Design review of a minibinder against an Aquificaceae FERM domain-containing protein

The target was a FERM domain-containing protein from Aquificaceae, and the sequence used may represent just one domain of it.

Target sequence: MAFRRLLFILFLFLSGTYANTLHEIDENKLKEFIKNTFSNYRSSEFIIRSDNLFEKPFIVGRSKNLILVHFASMGATTDLTVLLIYKDNNFQVAKIKDGDKYKDAIFLVCAGGAGRYSHNVKLEEKLKVYEYSIYGKKEDYCRAKVYDFDGKFFVINDQESTIESKNYCRKVCKELDIKSKACMF

The site lay across several target strands, with adjoining loops and a helical stretch. The strands presented nonpolar side chains such as Phe58, Ile59, Val109 and Ala111 alongside the polar Arg62, His70 and Asp79. The loops contributed Ala76 and Ala114, and the helical part Tyr168, Val172 and Glu175.

The starting design was a 63-residue minibinder: MEVKLQPFMPQQVKKKDGKVVEILNILPTDKPDKVLVKIPKKGGKFKKMTKEEAKELIKKLAE

Folding the sequences together gives this model.
């Protein structure tokens, strides 16, 4: 009846508002999590120490309970970004499945070689990684990687990665105007 | 001269003759009007600024 429909509409409104506030990020807790996790960190790819960490990490992307955080400097041209899961007022480093291997979702962010070298990462609906090195050499590369979340790990989406790579690398190669095998698609 | 920020690529700063004089690394933020900007040649940390401030920086570097 009319009262039950009004109450239902009000409940939907409150649920929507409440869901939005569940994505509020406690920046002090984020800073402490970054310090505790990365002040003395070692993997096959990265050695990260307390003096690499930013005083204030930056949120550079959000999607649901996922946040992309720019958190460390590795030198003049290279910084690090990490993908975190925020759940139950806690942070956890996301994992990438790479074949049979799993690794922390830590990404290079860099630009160098007068525009011939770049790594970047974006989080919108999906996690996307963009990378190239185009010097006119045999080891040149250009690619984009698009990831799906399977409920536990980020897993590469081969079909979307192929499409995204063609679109991205077509733009990169047009801008650079360098003969390279990385620009053959 | 219109300046367009390039997401996902290093931002090339070009003079009128097409010469690249600077490269900027520009990252989006979770606020739509804010970006992080770094000049790799100069090193240092990313500086947070508005998109309009970043465009003005590019114009100034292109002079």
């Amino acid at each position: 009846m009319a009262f039950r429909r009004l109450l239902f509409i009000l409940f939907l409104f409150l649920s929507g508002t409440y869901a939005n506030t569940l994505h509020e990020i406690d920046e002090n807790k984020l800073k402490e999590f970054i310090k505790n996790t990365f002040s003395n960190y070692r993997s096959s790819e990265f050695i990260i120490r307390s003096d690499n960490l930013f005083e204030k990490p930056f949120i550079v992307g959000r999607s649901k309970n996922l946040i992309l955080v720019h958190f460390a400097s590795m030198g003049a041209t290279t910084d690090l970004t990490v993908l975190l899961i925020y759940k139950d007022n806690n942070f956890q480093v996301a994992k990438i499945k790479d074949g049979d291997k799993y690794k922390d979702a830590i990404f290079l962010v860099c630009a160098g070689g007068a525009g011939r070298y770049s790594h970047n990462v974006k989080l919108e609906e999906k996690l996307k990684v963009y990378e190239y090195s185009i010097y006119g050499k045999k080891e040149d590369y250009c690619r984009a990687k698009v990831y799906d979340f399977d409920g536990k790990f980020f897993v590469i989406n081969d079909q979307e990665s192929t499409i995204e790579s063609k679109n991205y690398c077509r733009k990169v190669c047009k801008e650079l105007d360098i003969k390279s095998k990385a620009c053959m698609f | 001269m219109e300046v367009k920020l390039q997401p996902f690529m290093p931002q090339q700063v070009k003079k009128k003759d097409g010469k690249v004089v600077e490269i900027l690394n520009i990252l989006p933020t979770d606020k739509p009007d804010k970006v992080l900007v770094k000049i790799p040649k100069k090193g240092g940390k990313f500086k947070k600024m508005t998109k309009e401030e970043a465009k003005e920086l590019i114009k100034k570097l292109a002079e």

All structures and binding effects described here came from computation, and none was measured. Each mutant was built from and compared with the parent sequence, meaning the best design at that point. Mutations always refer to the binder.

The first mutant, P28N, was predicted to bind about as strongly as the parent sequence. Pro28, in the binder's second strand, only grazed target Val60, and asparagine did the same. Elsewhere, binder Phe8, Met9 and Phe46 gained some packing, while Phe8 lost its backbone hydrogen bond to target Tyr168. Position 28 appeared too peripheral for this exchange to matter, and proline stayed.

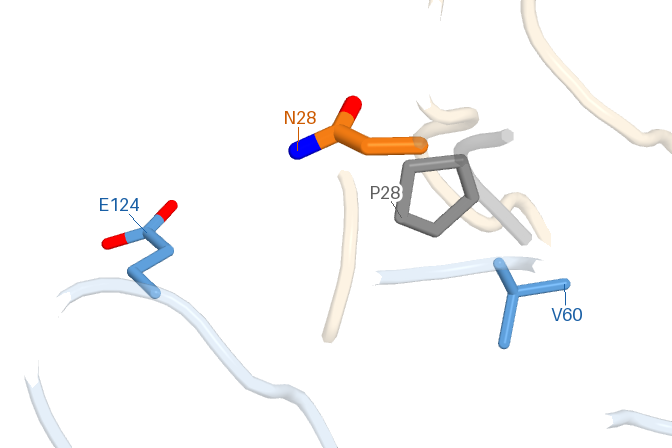
P28N is shown beside target Val60 and Glu124, with the old side chain gray, the new one orange and target residues blue. Each close-up shows one of several predicted models, with close polar atoms joined by dashes; the description keeps to bonds found in a majority of the models.

The verdict on L27P was reduced predicted binding. Leu27, also in the binder's second strand, had rested against target His70 and Val109, whereas the mutant could not be placed reliably on the target. Proline lacks both leucine's reach and a backbone amide hydrogen, so it may have disturbed the strand as well as the packing. Leucine was retained.

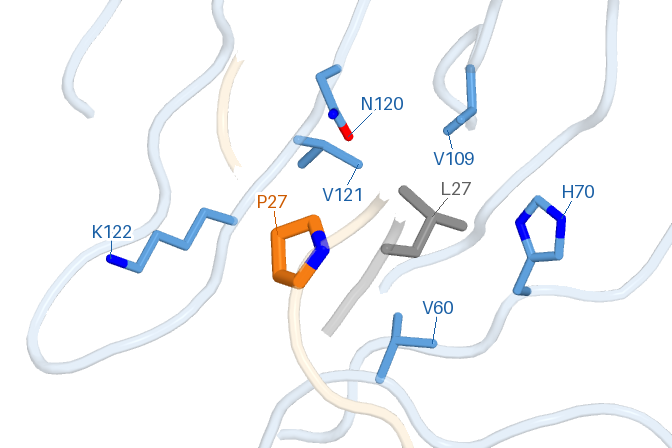
L27P is laid onto the parent's pose, near target Val60, His70 and Val109.

The computed effect of K14L was binding comparable to that of the parent sequence. Lys14, in the binder's first strand, had formed a salt bridge with target Glu175, which leucine cannot do. That suggested the bridge was dispensable, although the mutant's position on the target was uncertain. The mutation was not carried forward.

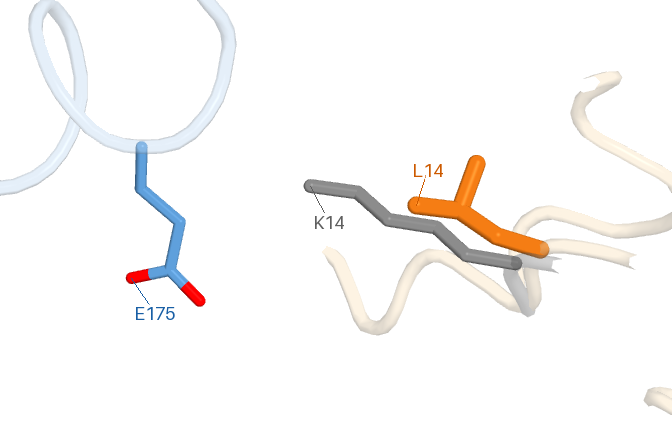
K14L is shown with target Glu175.

The I23V mutant was expected to bind about as tightly as the parent sequence. Ile23, in the binder's second strand, lay against target Ala114. Valine keeps the branched, nonpolar character with one carbon fewer, which may explain the tolerance, but no dependable model showed whether the contact survived. Isoleucine stayed.

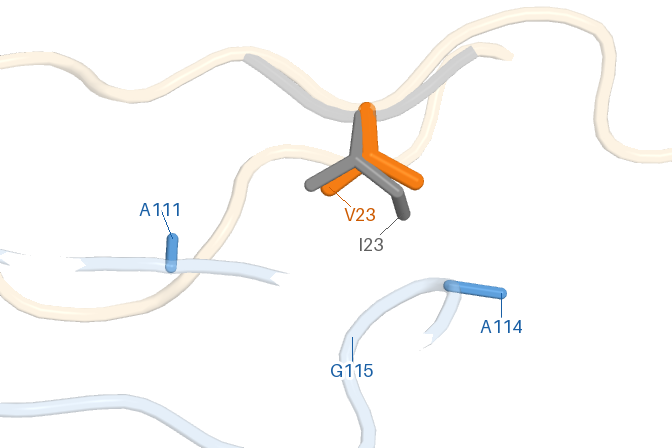
I23V is shown with target Ala111, Ala114 and Gly115.

Once D30Q was introduced, the binder was predicted to hold the target more loosely. Asp30, in a binder loop, had contacted target Ile59 and Arg62 and shared a main-chain hydrogen bond with Ile59. The mutant had no well-defined binding arrangement. Removing a negative charge beside the arginine was a plausible cause, and the mutation was dropped.

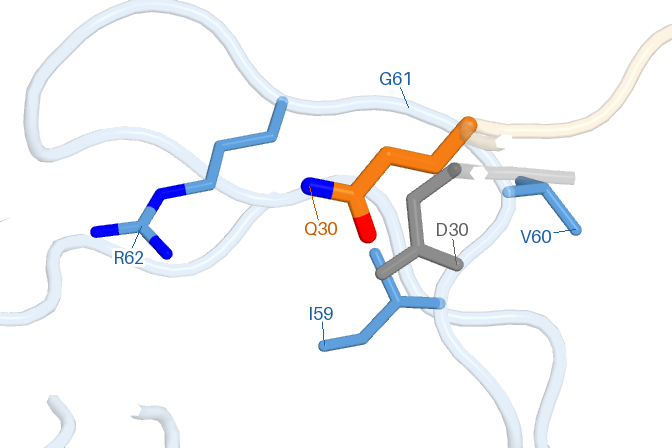
D30Q is shown along the target stretch from Ile59 to Arg62.

P7E+F46Y was evaluated next, and this mutant was predicted to bind more strongly than the parent sequence. Binder loop residue Phe46 had sat against target His70 and Asp79. Tyrosine preserved both contacts and added a hydrogen bond to Asp79, whose carboxylate is a natural partner for a hydroxyl. In another binder loop, Pro7 had made no consistent contact and Glu7 just brushed target Lys122, while binder Gln6 gained a hydrogen bond to target Glu175. Neither mutation was tested alone, and both entered the parent sequence.

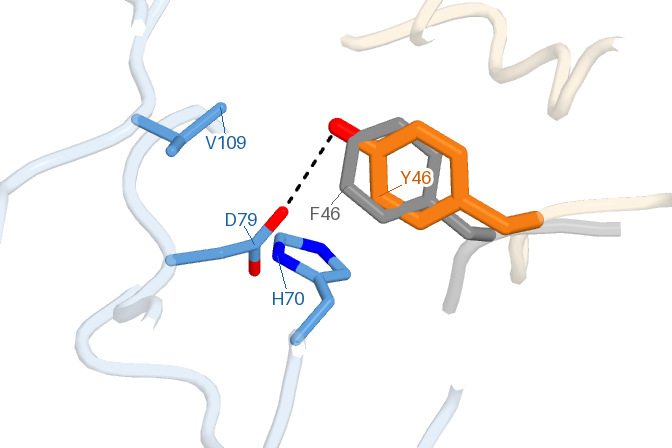
F46Y is shown with target His70, Asp79 and Val109.

For P10Q+L36F, the computed verdict was reduced binding. Binder loop residue Pro10 had nestled against target Ala111 and Ser118, and Leu36, in the binder's third strand, against target Phe58. The mutant's contacts could not be established. Either a loss of loop rigidity or crowding by the larger phenylalanine could have been responsible, and neither mutation was kept.

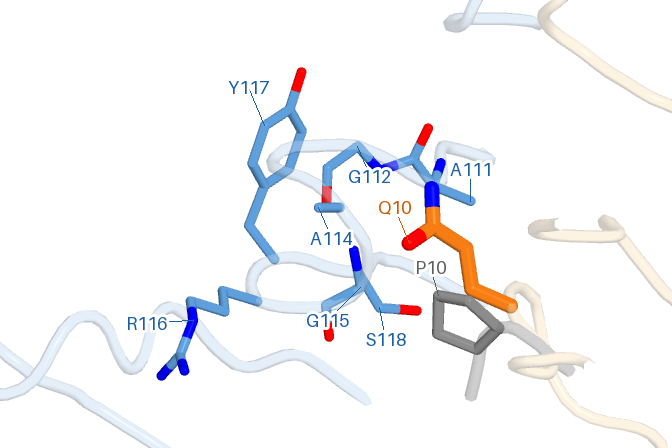
P10Q is laid onto the parent's pose, near target Ala111, Gly115 and Ser118.

N25H had little effect on predicted target engagement. Asn25, in the binder's second strand, had lightly touched target Val109, Ala111 and Asn120, and the histidine settled against target Cys110 instead. Exchanging glancing contacts for a closer one seemed to be an even trade, so the parent sequence stood.

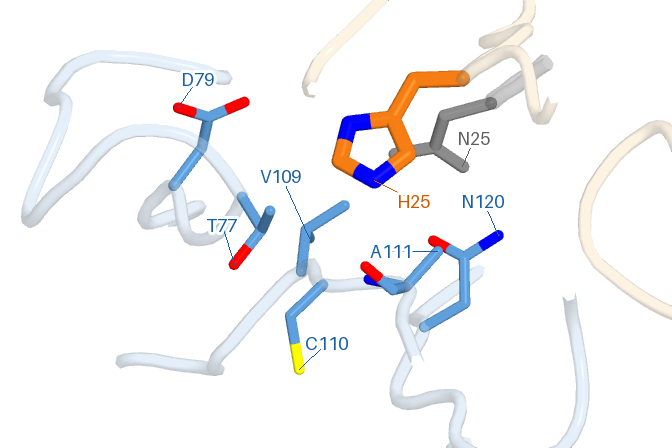
N25H is shown with target Val109, Cys110, Ala111 and Asn120.

The P10K+I23S mutant was expected to bind more weakly than the parent sequence. Binder Pro10 had met target Ala111 and Ser118, and binder Ile23 had covered target Ala114. No trustworthy complex emerged for the mutant. A long, charged lysine and a small, polar serine may both be poor partners for these alanines, but their effects could not be separated. Both were discarded.

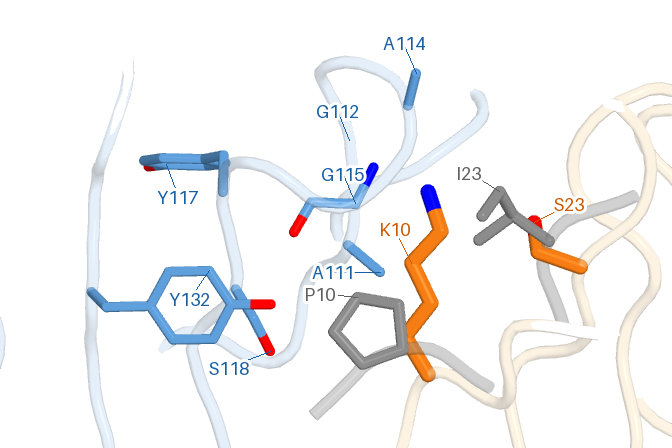
P10K+I23S is shown with target Ala111, Ala114, Ser118 and Tyr132.

With P40V in place, the binder was predicted to grip the target far more tightly. Pro40, in a binder loop, had leaned on target Thr77. Valine kept that contact and also reached target Ala111, whose methyl group suits a compact nonpolar neighbor. The added packing seemed modest for so large a gain, so release from proline's backbone restraint may also have helped. This mutant became the parent sequence.

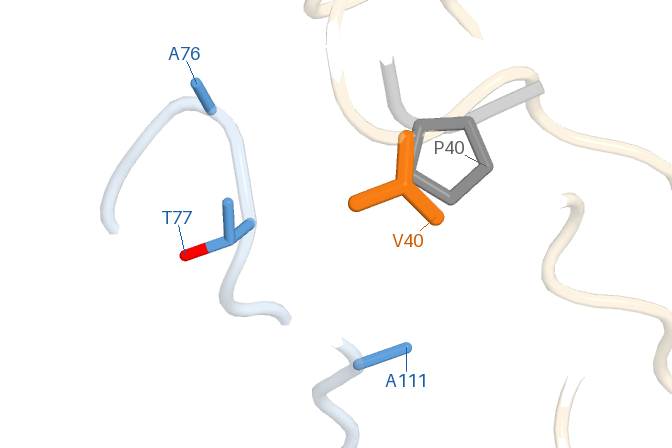
P40V is shown with target Ala76, Thr77 and Ala111.

When Q6R+Y46F was evaluated, its modelled binding was far weaker than that of the parent sequence. Binder loop residue Gln6 had only skimmed target Glu175, and arginine made a salt bridge to it. Binder Phe46 lay against target His70 and Asp79 but lacked tyrosine's hydrogen bond to Asp79. Since the loss came despite the new salt bridge, the missing hydroxyl was the likelier cause, in keeping with P7E+F46Y, though a cost from arginine could not be excluded. The pair was rejected.

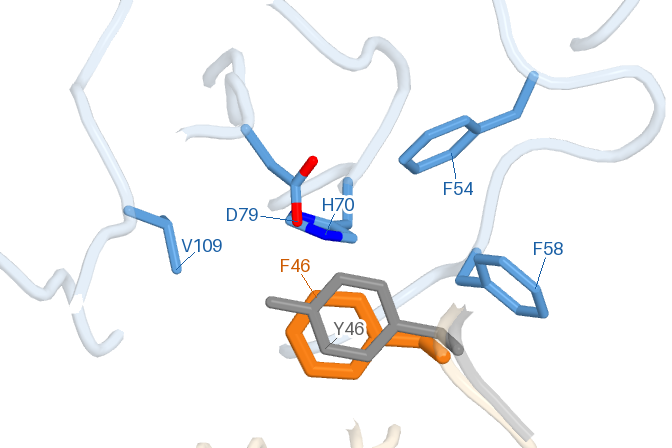
Y46F is shown with target Phe54, Phe58, His70 and Asp79.

The prediction for F8Y+K38R was reduced binding. Binder loop residue Phe8 had packed against target Tyr168, Lys171 and Val172, while tyrosine retained only the packing and backbone hydrogen bond with Tyr168. In the binder's third strand, Arg38 reproduced lysine's salt bridge to target Asp79 and its hydrogen bond to the backbone of target Ala76. The visible loss was thus at position 8, although the bulkier arginine may have contributed. Neither mutation was kept.

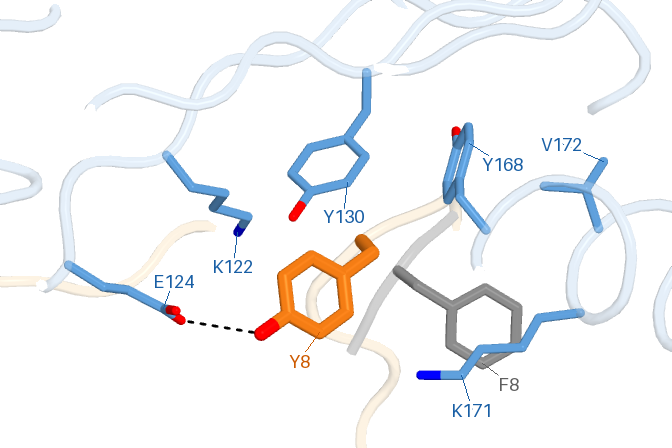
F8Y is shown with target Tyr130, Tyr168, Lys171 and Val172.

The effect of P10F on computed binding was a large reduction. Binder Pro10 had fitted against target Ala111, Ser118 and Tyr132. Phenylalanine touched Ala111 and Gly115 but gave up the other two, and binder Met9 lost target Leu176, although binder Phe8 gained target Tyr130. The large ring probably shifted the loop at a spot suited to proline's compact shape. Proline stayed.

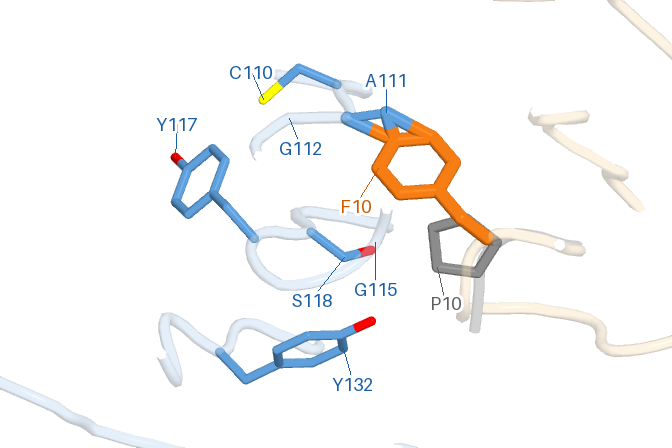
P10F is shown with target Ala111, Gly115, Ser118 and Tyr132.

The D30E mutant was expected to bind more tightly than the parent sequence. By this stage binder Asp30 contacted only target Ile59. Glutamate, one methylene longer, kept that contact and formed a salt bridge with target Arg62, apparently outweighing its approach to the like-charged target Glu27. Glutamine has similar reach but had fared worse, which suggested that length helped only together with negative charge. D30E joined the parent sequence.

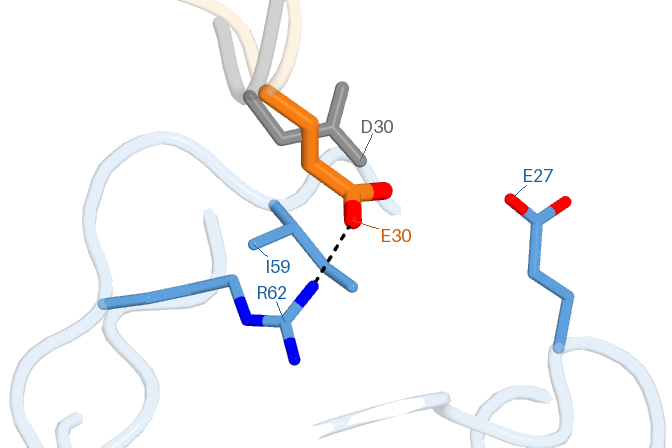
D30E is shown with target Glu27, Ile59 and Arg62.

Once L27P was made in this newer parent sequence, the binder was predicted to bind far more loosely. Binder Leu27 had been lying against target Val60 and His70, and the proline mutant again could not be positioned with confidence. A loss in both backgrounds supported the inference that this strand position accommodates proline poorly. The mutation was set aside.

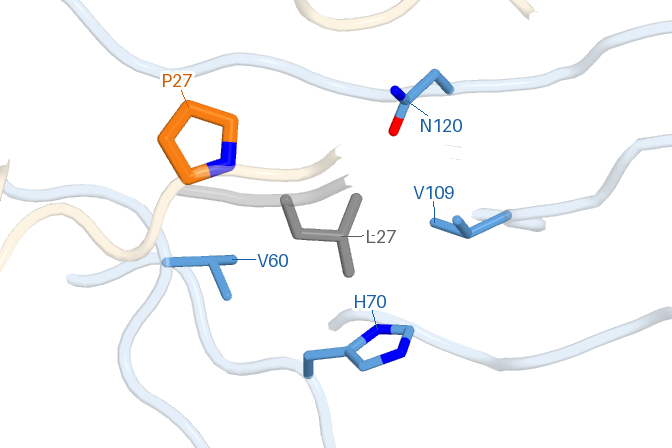
L27P is overlaid on the parent's pose, beside target Val60, His70, Val109 and Asn120.

On evaluation, P10I was predicted to bind far more weakly than the parent sequence. The model was too uncertain to show what became of binder Pro10's contacts with target Ala111, Ser118 and Tyr132. With phenylalanine and isoleucine each costly alone, nonpolar character seemed insufficient, and proline's shape or backbone restraint was the more likely requirement. The parent sequence was unchanged.

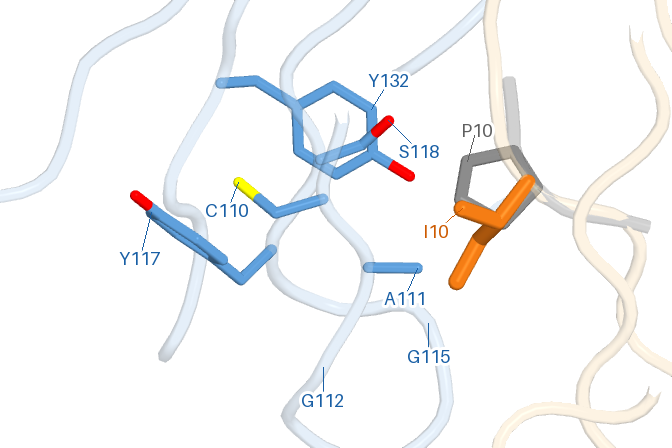
P10I is shown among target Ala111, Tyr117, Ser118 and Tyr132.

The verdict on F8D+L27R was improved predicted binding. Binder Asp8 kept phenylalanine's packing and backbone hydrogen bond with target Tyr168, and added contact with target Tyr130 and a salt bridge to target Lys171. Where binder Leu27 had rested on target Val60 and His70, arginine lay along Val60 and Val109 and hydrogen-bonded to target His70, Thr81 and the Val121 backbone. Its hydrocarbon stem apparently stood in for leucine while its tip found polar partners. Binder Gln6, Met9 and Pro10 also gained contacts. The credit could not be divided, and both mutations were kept.

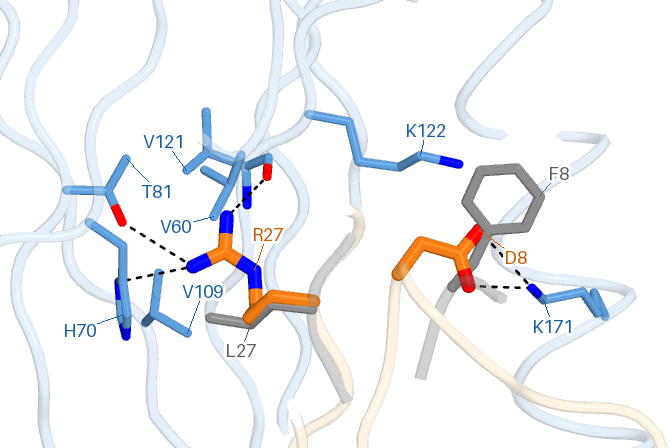
F8D+L27R is shown with target Val60, His70, Thr81, Val121 and Lys171.

The best design overall carried P7E+F8D+L27R+D30E+P40V+F46Y. It was predicted to bind far better than the starting design, and its interface was modelled with confidence.

Final sequence: MEVKLQEDMPQQVKKKDGKVVEILNIRPTEKPDKVLVKIVKKGGKYKKMTKEEAKELIKKLAE

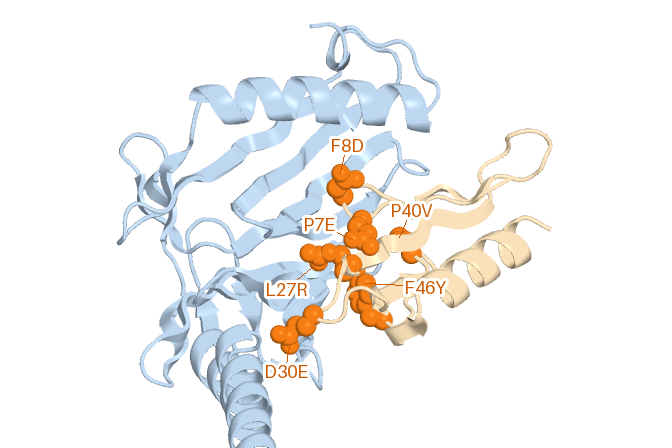
The whole final complex is shown with the target pale blue, the binder pale orange and side chains that differ from the start as orange spheres.

Taken together, the predictions favored compact packing on the target's small residues and polar groups able to reach its charged and hydrogen-bonding ones. The clearest preferences, each supported by a single mutation, were binder Pro10 against target Ala111, Ser118 and Tyr132, binder Val40 beside target Thr77, and the long, acidic binder Glu30 facing target Arg62. Paired mutations supported tyrosine at binder position 46 for target His70 and Asp79, arginine at 27 for the mixed surface of target Val60, His70 and Thr81, and aspartate at 8 for target Lys171.

The final model also retained nonpolar binder Met9, Ile23 and Leu36 against target Val172, Ala114 and Phe58 respectively, and binder Lys38 paired with target Asp79, though none was shown to be essential. The single exchanges tried at binder positions 14, 23, 25 and 28 made little difference. The predictions disfavored replacing Pro10, placing proline at 27 or neutral glutamine at 30, and probably removing the Tyr46 hydroxyl.